# Designing a nanobody against a DUF2642 domain-containing protein

The target, a DUF2642 domain-containing protein from Paenibacillus: MNSNQMFNYNVNQPFPHPPTSHHVVVHPVDPYVVETLKSMIGKYVVLETTRGRIDGCVVDSKPDHVILDVYGKKFFVRISEIVWIMPN

The starting binder, a 121-residue nanobody (VHH): DVQLQESGGGSVQAGGSLTLSCTASGLISGNDVTGWYRQAPGKERELIATIFSGDSTYYKDSVQGRFIITRDNTGDNTKSTVTLQMNRLKPEDTAVYYCNTFDRRTRKNTWGQGTRVTVSS

Backbone model:
């Protein structure tokens, strides 16, 4: 499995906008994605990441990553690298 | 193919105990993730306990402290038995209980047929 890389994004908005004369740094949190992943604890999912697909059972989700059990190994997948989530 | 067989359901009085078993065969590894679900009449099926590949566990709040999930592998990595010990049972635990595991070959969840648990007050 290749490492996932993604450009940081500052806000959960449909379009980036130019900065004003005061810059605001926003740490991205996808609270609905986190809640969705937490609702799937103990369930098998397929994640499409920017670098490929991974199948696993959701162990937990933190604000910035999800933990999967993949055949006895834990994978810590950055939420910013997730394209979609498919429950099995 | 993975096949699951559930057993151990029945009727008990409130405060009693039951032990459910889920025997899986056809596994690629005997430590696959196994979950117990239940479905009460008129309700959706809900996950109540999981044992992960490394034998760590998850419990839904409504059963934590009362239910214990364990796994016993016989050294044959194509088989496992997962047990749900249910203690201090309450009438709201009345449901059909299902075990579930993920079949890696078909990429589909495999379900047992269900075993009924009835808890009378």
């Amino acid at each position: 499995m290749n490492s996932n890389q993604m450009f940081n994004y500052n806000v959960n908005q449909p379009f980036p906008h130019p900065p004003t004369s005061h810059h605001v740094v926003v740490h991205p949190v996808d609270p609905y994605v986190v809640e969705t992943l937490k609702s799937m604890i103990g369930k098998y999912v397929v994640l499409e990441t920017t670098r490929g697909r991974i199948d696993g059972c959701v162990v937990d989700s933190k604000p910035d990553h999800v933990i999967l059990d993949v055949y006895g190994k834990k994978f810590f997948v950055r939420i910013s690298e997730i394209v979609w989530i498919m429950p099995n | 193919d993975v096949q699951l067989q559930e057993s151990g359901g029945g009727s008990v009085q409130a405060g009693g105990s039951l032990t459910l078993s889920c025997t899986a065969s056809g596994l690629i590894s005997g430590n696959d993730v196994t979950g117990w679900y239940r479905q009460a009449p008129g309700k959706e099926r809900e996950l109540i306990a999981t044992i992960f590949s490394g034998d760590s566990t998850y419990y839904k709040d409504s059963v934590q402290g009362r239910f214990i999930i364990t796994r016993d592998n016989t050294g044959d990595n194509t088989k496992s038995t997962v047990t749900l010990q249910m203690n201090r049972l309450k009438p709201e635990d009345t449901a059909v209980y299902y075990c579930n595991t993920f079949d890696r070959r078909t990429r589909k969840n495999t379900w047992g047929q269900g075993t009924r648990v009835t808890v009378s007050s």

Both chains are numbered sequentially, without antibody-specific numbering. All structures and outcomes here are computed predictions that no experiment has verified.

The site spanned target strands carrying G42, Y44, D55, C57, V58, V59 and D69, with I41, Y71 and N88 in loops. At its center, the binder's F52 lay across target G42, C57, V58, V59 and D69, while binder V33 also touched C57. Each mutant was built from, and compared with, the incumbent, meaning the best design so far.

## 1. F102->Y

Binder F102, in CDR3, rested against target Y44 and N88. The predicted effect of F102->Y was reduced target engagement. No reliable pose emerged. Tyrosine adds only a hydroxyl, which may have lacked room or a hydrogen-bonding partner.

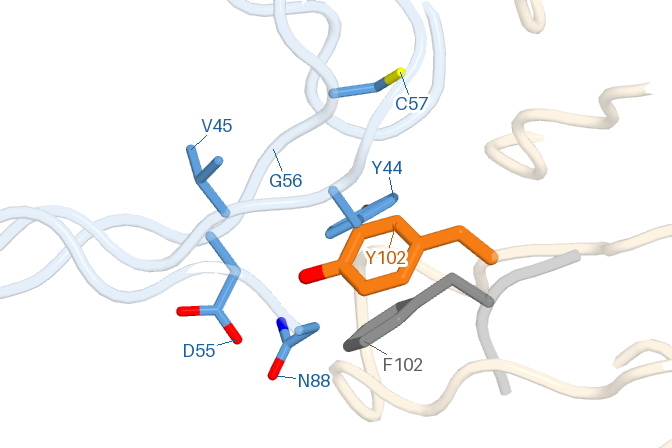
F102->Y overlaid on the earlier pose near target Y44, C57 and N88, with the old side chain gray, the new one orange and target residues blue. Each close-up shows one of several predicted models, with close polar atoms joined by dashes; only those that persist from model to model count as bonds in the text.

## 2. N109->D

Binder N109, in CDR3, only grazed target N88. Relative to the incumbent, N109->D was predicted to bind worse. The model could not place this mutant with confidence, and so marginal a contact does not explain the loss.

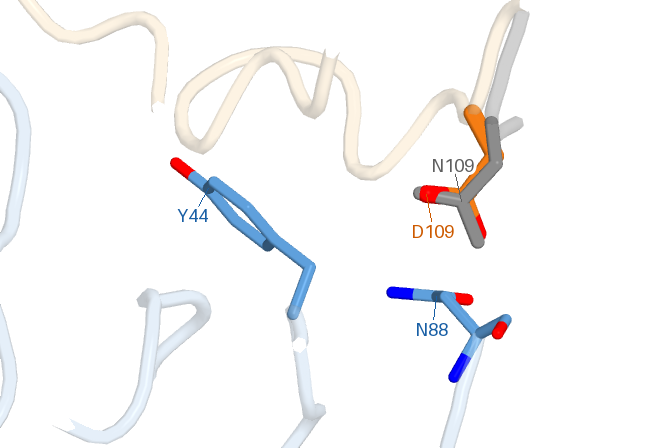
N109->D overlaid on the earlier pose near target Y44 and N88.

## 3. T50->M

Binder T50, in CDR2, sat against target G42. With T50->M introduced, binding was expected to weaken greatly. The pose became uncertain. A residue facing glycine lies close to the target's backbone, so there was probably little space for a long methionine.

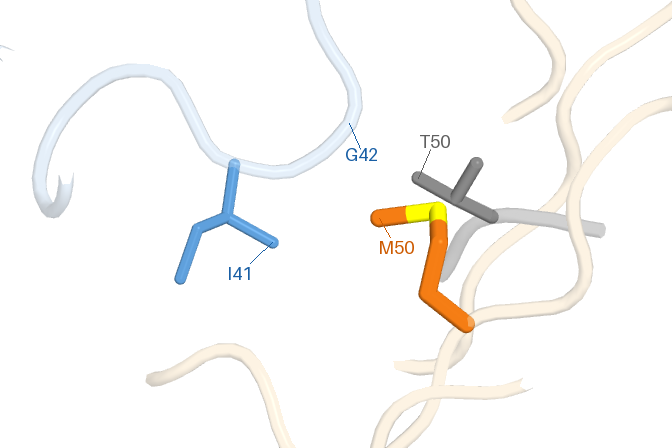
T50->M beside target I41 and G42.

## 4. T50->S + S53->Y

Binder T50 touched target G42, while S53, also in CDR2, hydrogen-bonded to target D69 through both backbone and side chain. In terms of predicted binding, the pair was a large step backward, with no dependable pose. Serine may have covered G42 less well, or tyrosine may have disrupted the bonds to D69; the effects could not be separated.

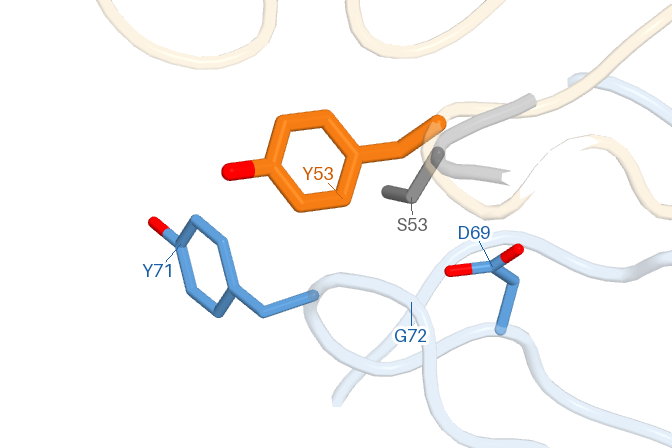
S53->Y near target D69, Y71 and G72.

## 5. R104->Q

Binder R104, in CDR3, leaned on target Y71. According to the model, R104->Q increased binding. Glutamine kept that contact, reached target C57 and hydrogen-bonded to the backbone of Y71. Elsewhere, binder N31 met Y71, F102 met C57, and R107 gained a hydrogen bond to target Y44. The shorter, neutral side chain probably let the loops settle closer. This mutant became the incumbent.

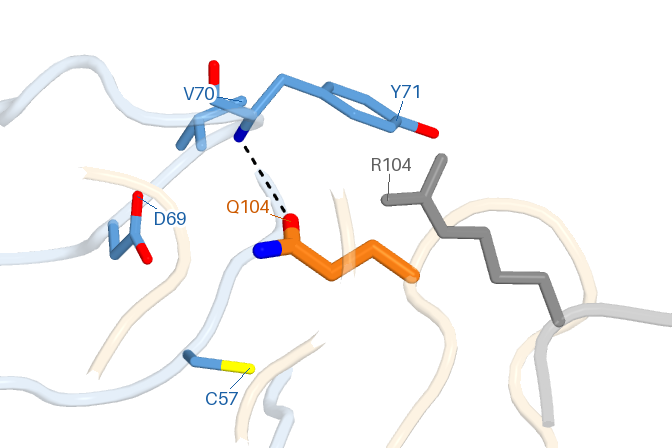
R104->Q near target C57 and Y71, with the old binder overlaid on the new pose.

## 6. G54->Y + Y58->F

In CDR2, binder G54 brushed target D69 and G72, and Y58 lay against target I41. The model indicated that the pair weakened the interface severely, and it found no convincing pose. Replacing glycine with a large ring could have crowded the target or strained the loop, but this mutant alone could not assign the blame.

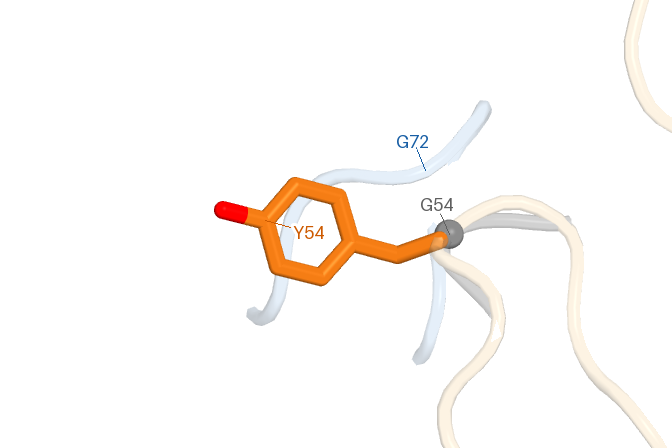
G54->Y overlaid on the earlier pose near target G72.

## 7. S53->R

Binder S53 now hydrogen-bonded to the backbone of target G72 as well as to D69. The computed effect of S53->R was sharply reduced engagement, without a trustworthy pose. Although arginine complements aspartate in charge, it was probably too long to reproduce serine's close-range bonds.

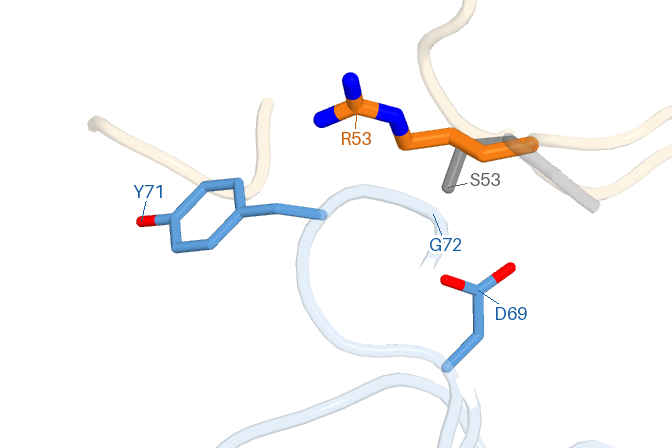
S53->R near target D69, Y71 and G72.

## 8. R105->D

Binder R105, in CDR3, made only glancing contact with target Y71. Relative to the incumbent, R105->D was predicted to bind better. Aspartate touched Y71 just as lightly, so the contacts did not explain the gain, though less charge repulsion within this basic loop is one possibility. The change was carried forward alongside R104->Q.

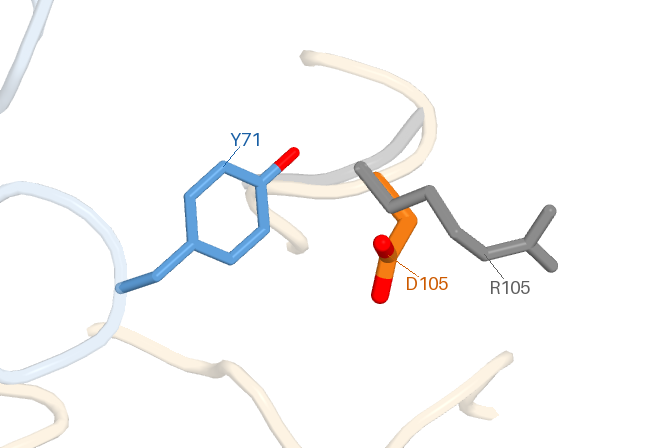
R105->D beside target Y71.

## 9. Y58->F

Binder Y58 rested on target I41. With Y58->F introduced alone, binding was expected to stay about the same. Phenylalanine kept the contact, suggesting that the hydroxyl was dispensable and that G54->Y was the likelier cause of the loss in mutant 6. The incumbent stayed.

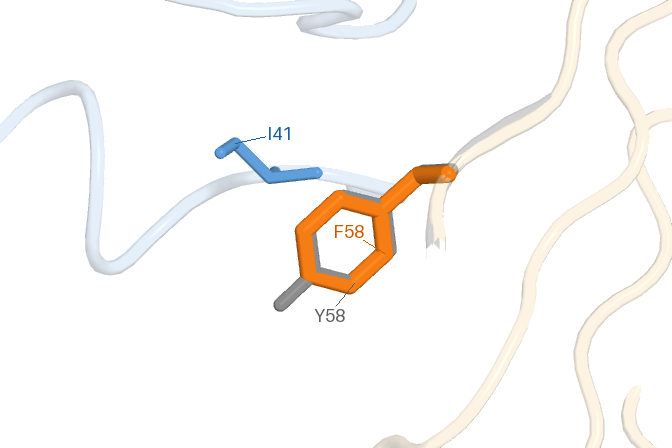
Y58->F beside target I41.

## 10. S56->T

Binder S56, in CDR2, skimmed target V59 and K74. In terms of predicted binding, S56->T was neither a gain nor a loss. Threonine packed against K74, and binder framework residue L47 picked up target I41. These added contacts apparently counted for little, and the change was not kept.

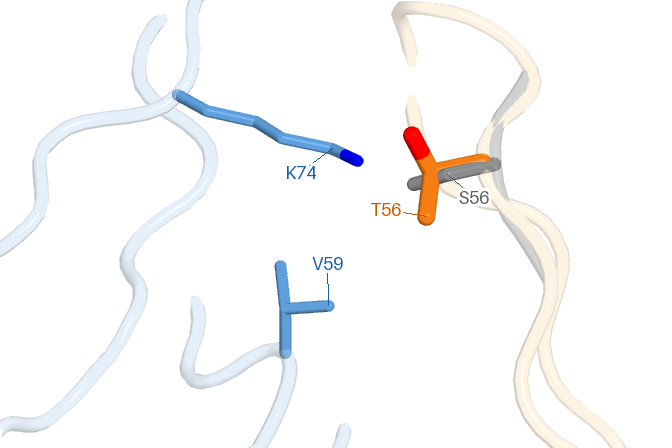
S56->T near target V59 and K74.

## 11. Y58->V

This change removed the ring with which binder Y58 met target I41. According to the model, Y58->V left binding essentially unaffected. Valine touched both I41 and target V59, so this greasy patch seemed to accept aliphatic and aromatic partners alike. The incumbent retained Y58.

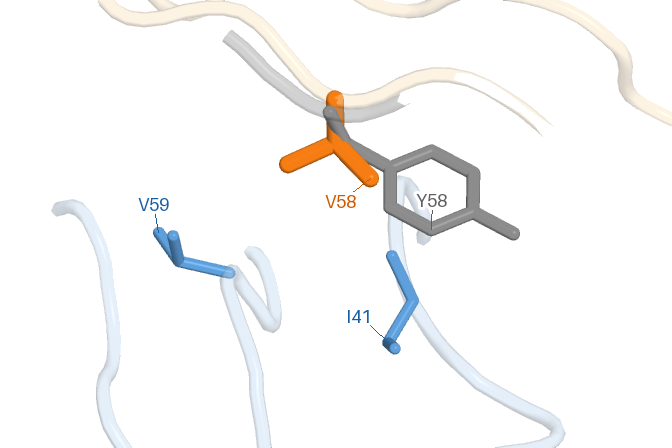
Y58->V near target I41 and V59.

## 12. S53->T + R107->F

Binder S53 bonded to target D69 and G72. R107, in CDR3, formed a salt bridge with target D55 and both packed against and hydrogen-bonded to Y44. The model indicated that the pair weakened the interface drastically, leaving the pose unresolved. Phenylalanine cannot form a salt bridge, and threonine's extra methyl may have crowded a tight spot. Either or both could have been responsible.

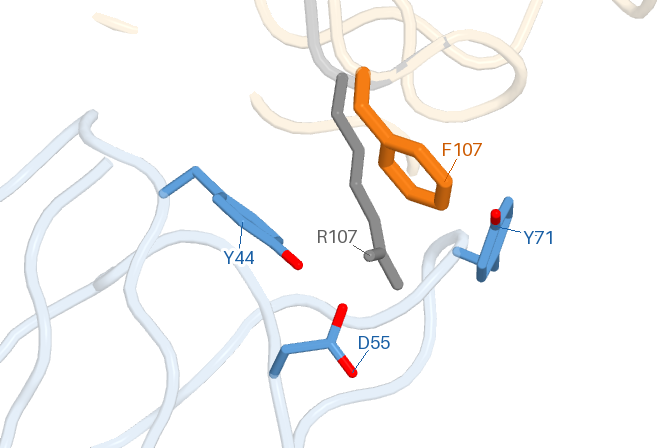
R107->F overlaid on the earlier pose near target Y44, D55 and Y71.

## 13. S53->G

This change deleted the side chain of binder S53, the partner of target D69 and G72. The predicted effect was reduced engagement. Glycine kept the backbone hydrogen bond to D69 but lost the other bond to D69 and the one to G72. Smallness alone was apparently not enough: the hydroxyl seemed to matter too.

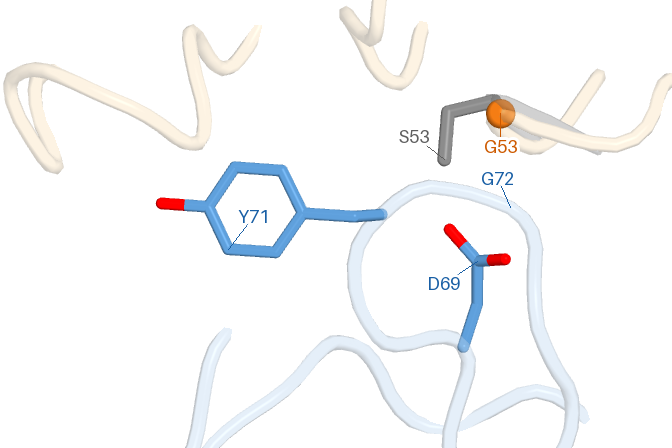
S53->G near target D69, Y71 and G72.

## 14. K108->R

Binder K108, in CDR3, had no consistent contact with the target. Relative to the incumbent, K108->R was predicted to bind about the same. Arginine found no steady partner either, as might be expected of a like-for-like swap outside the interface. It was not adopted.

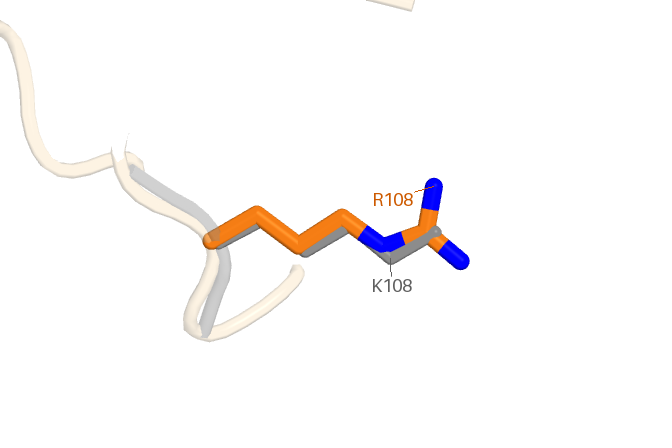
K108->R, with no target residue close enough to be drawn.

## 15. N31->W + F102->I

Binder N31, in CDR1, touched target Y71, while F102 lay against target Y44 and C57. With both changes introduced, binding was expected to improve. Tryptophan covered Y71 and G72, isoleucine added target K43 to its predecessor's contacts, and binder D105 gained a hydrogen bond to Y71. A broad ring on the loop and a compact hydrophobe on the strands plausibly fitted more snugly, though neither could be credited alone. This mutant became the incumbent.

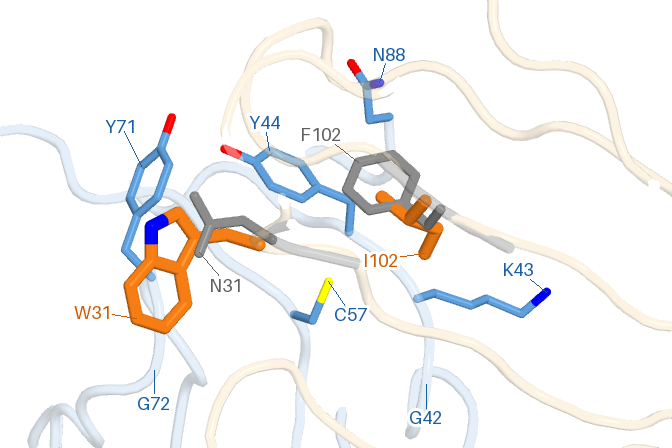
N31->W + F102->I near target K43, Y44, C57, Y71 and G72.

## 16. S56->Y + I102->F

Binder S56 lay just within reach of target K74, and I102 packed against target K43, Y44 and C57. In terms of predicted binding, the pair was a step backward. Tyrosine touched target V59, D69 and K74 and hydrogen-bonded to D69. However, phenylalanine lost K43, and binder R107 lost a backbone hydrogen bond to target N88. This was consistent with a preference for I102, but Y56 could also have been at fault. The incumbent stayed.

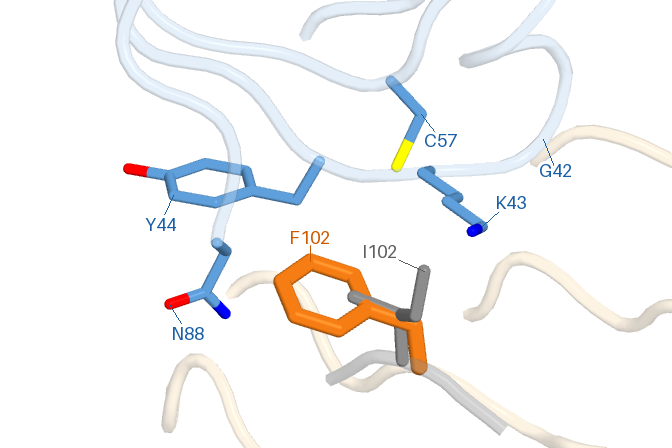
I102->F near target K43, Y44, C57 and N88.

## The resulting design

The best design was mutant 15, carrying N31->W + F102->I + R104->Q + R105->D. It was predicted to bind far better than the start, with moderate confidence in the modelled interface.

Its sequence: DVQLQESGGGSVQAGGSLTLSCTASGLISGWDVTGWYRQAPGKERELIATIFSGDSTYYKDSVQGRFIITRDNTGDNTKSTVTLQMNRLKPEDTAVYYCNTIDQDTRKNTWGQGTRVTVSS

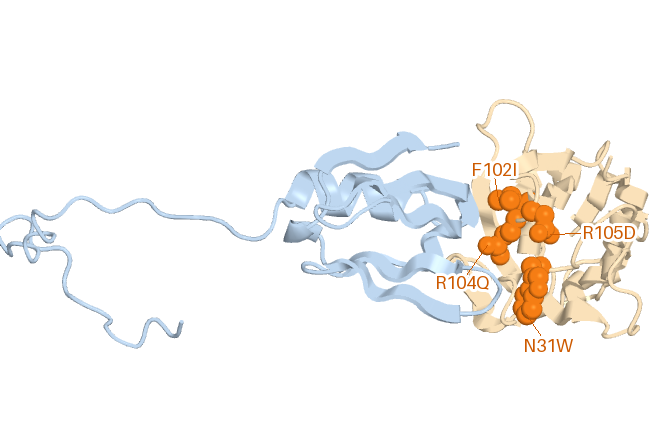
The whole final complex, with the target pale blue, the binder pale orange and the side chains that differ from the start as orange spheres.

## What this target wants from a binder

The predictions favored a hydrophobic center, with binder F52 and V33 over target C57 and its neighbors, although neither residue was varied. Beside it, they favored serine at binder position 53, small and able to hydrogen-bond to target D69 and G72. Binder R107 paired with target D55 and lay against Y44; it was replaced only in a double mutant, so its importance remains an inference.

Around target Y71, the predictions favored glutamine at binder position 104 and aspartate at 105 over arginines. They also favored, as a pair, a broad aromatic W31 on Y71 and G72 and a branched hydrophobic I102 on K43, Y44 and C57.

Binder position 58 accepted tyrosine, phenylalanine or valine against target I41, and conservative swaps at 56 and 108 made little difference. The predictions argued against methionine at 50, arginine or glycine at 53, tyrosine at 102, aspartate at 109 and, less directly, a bulky ring at 54.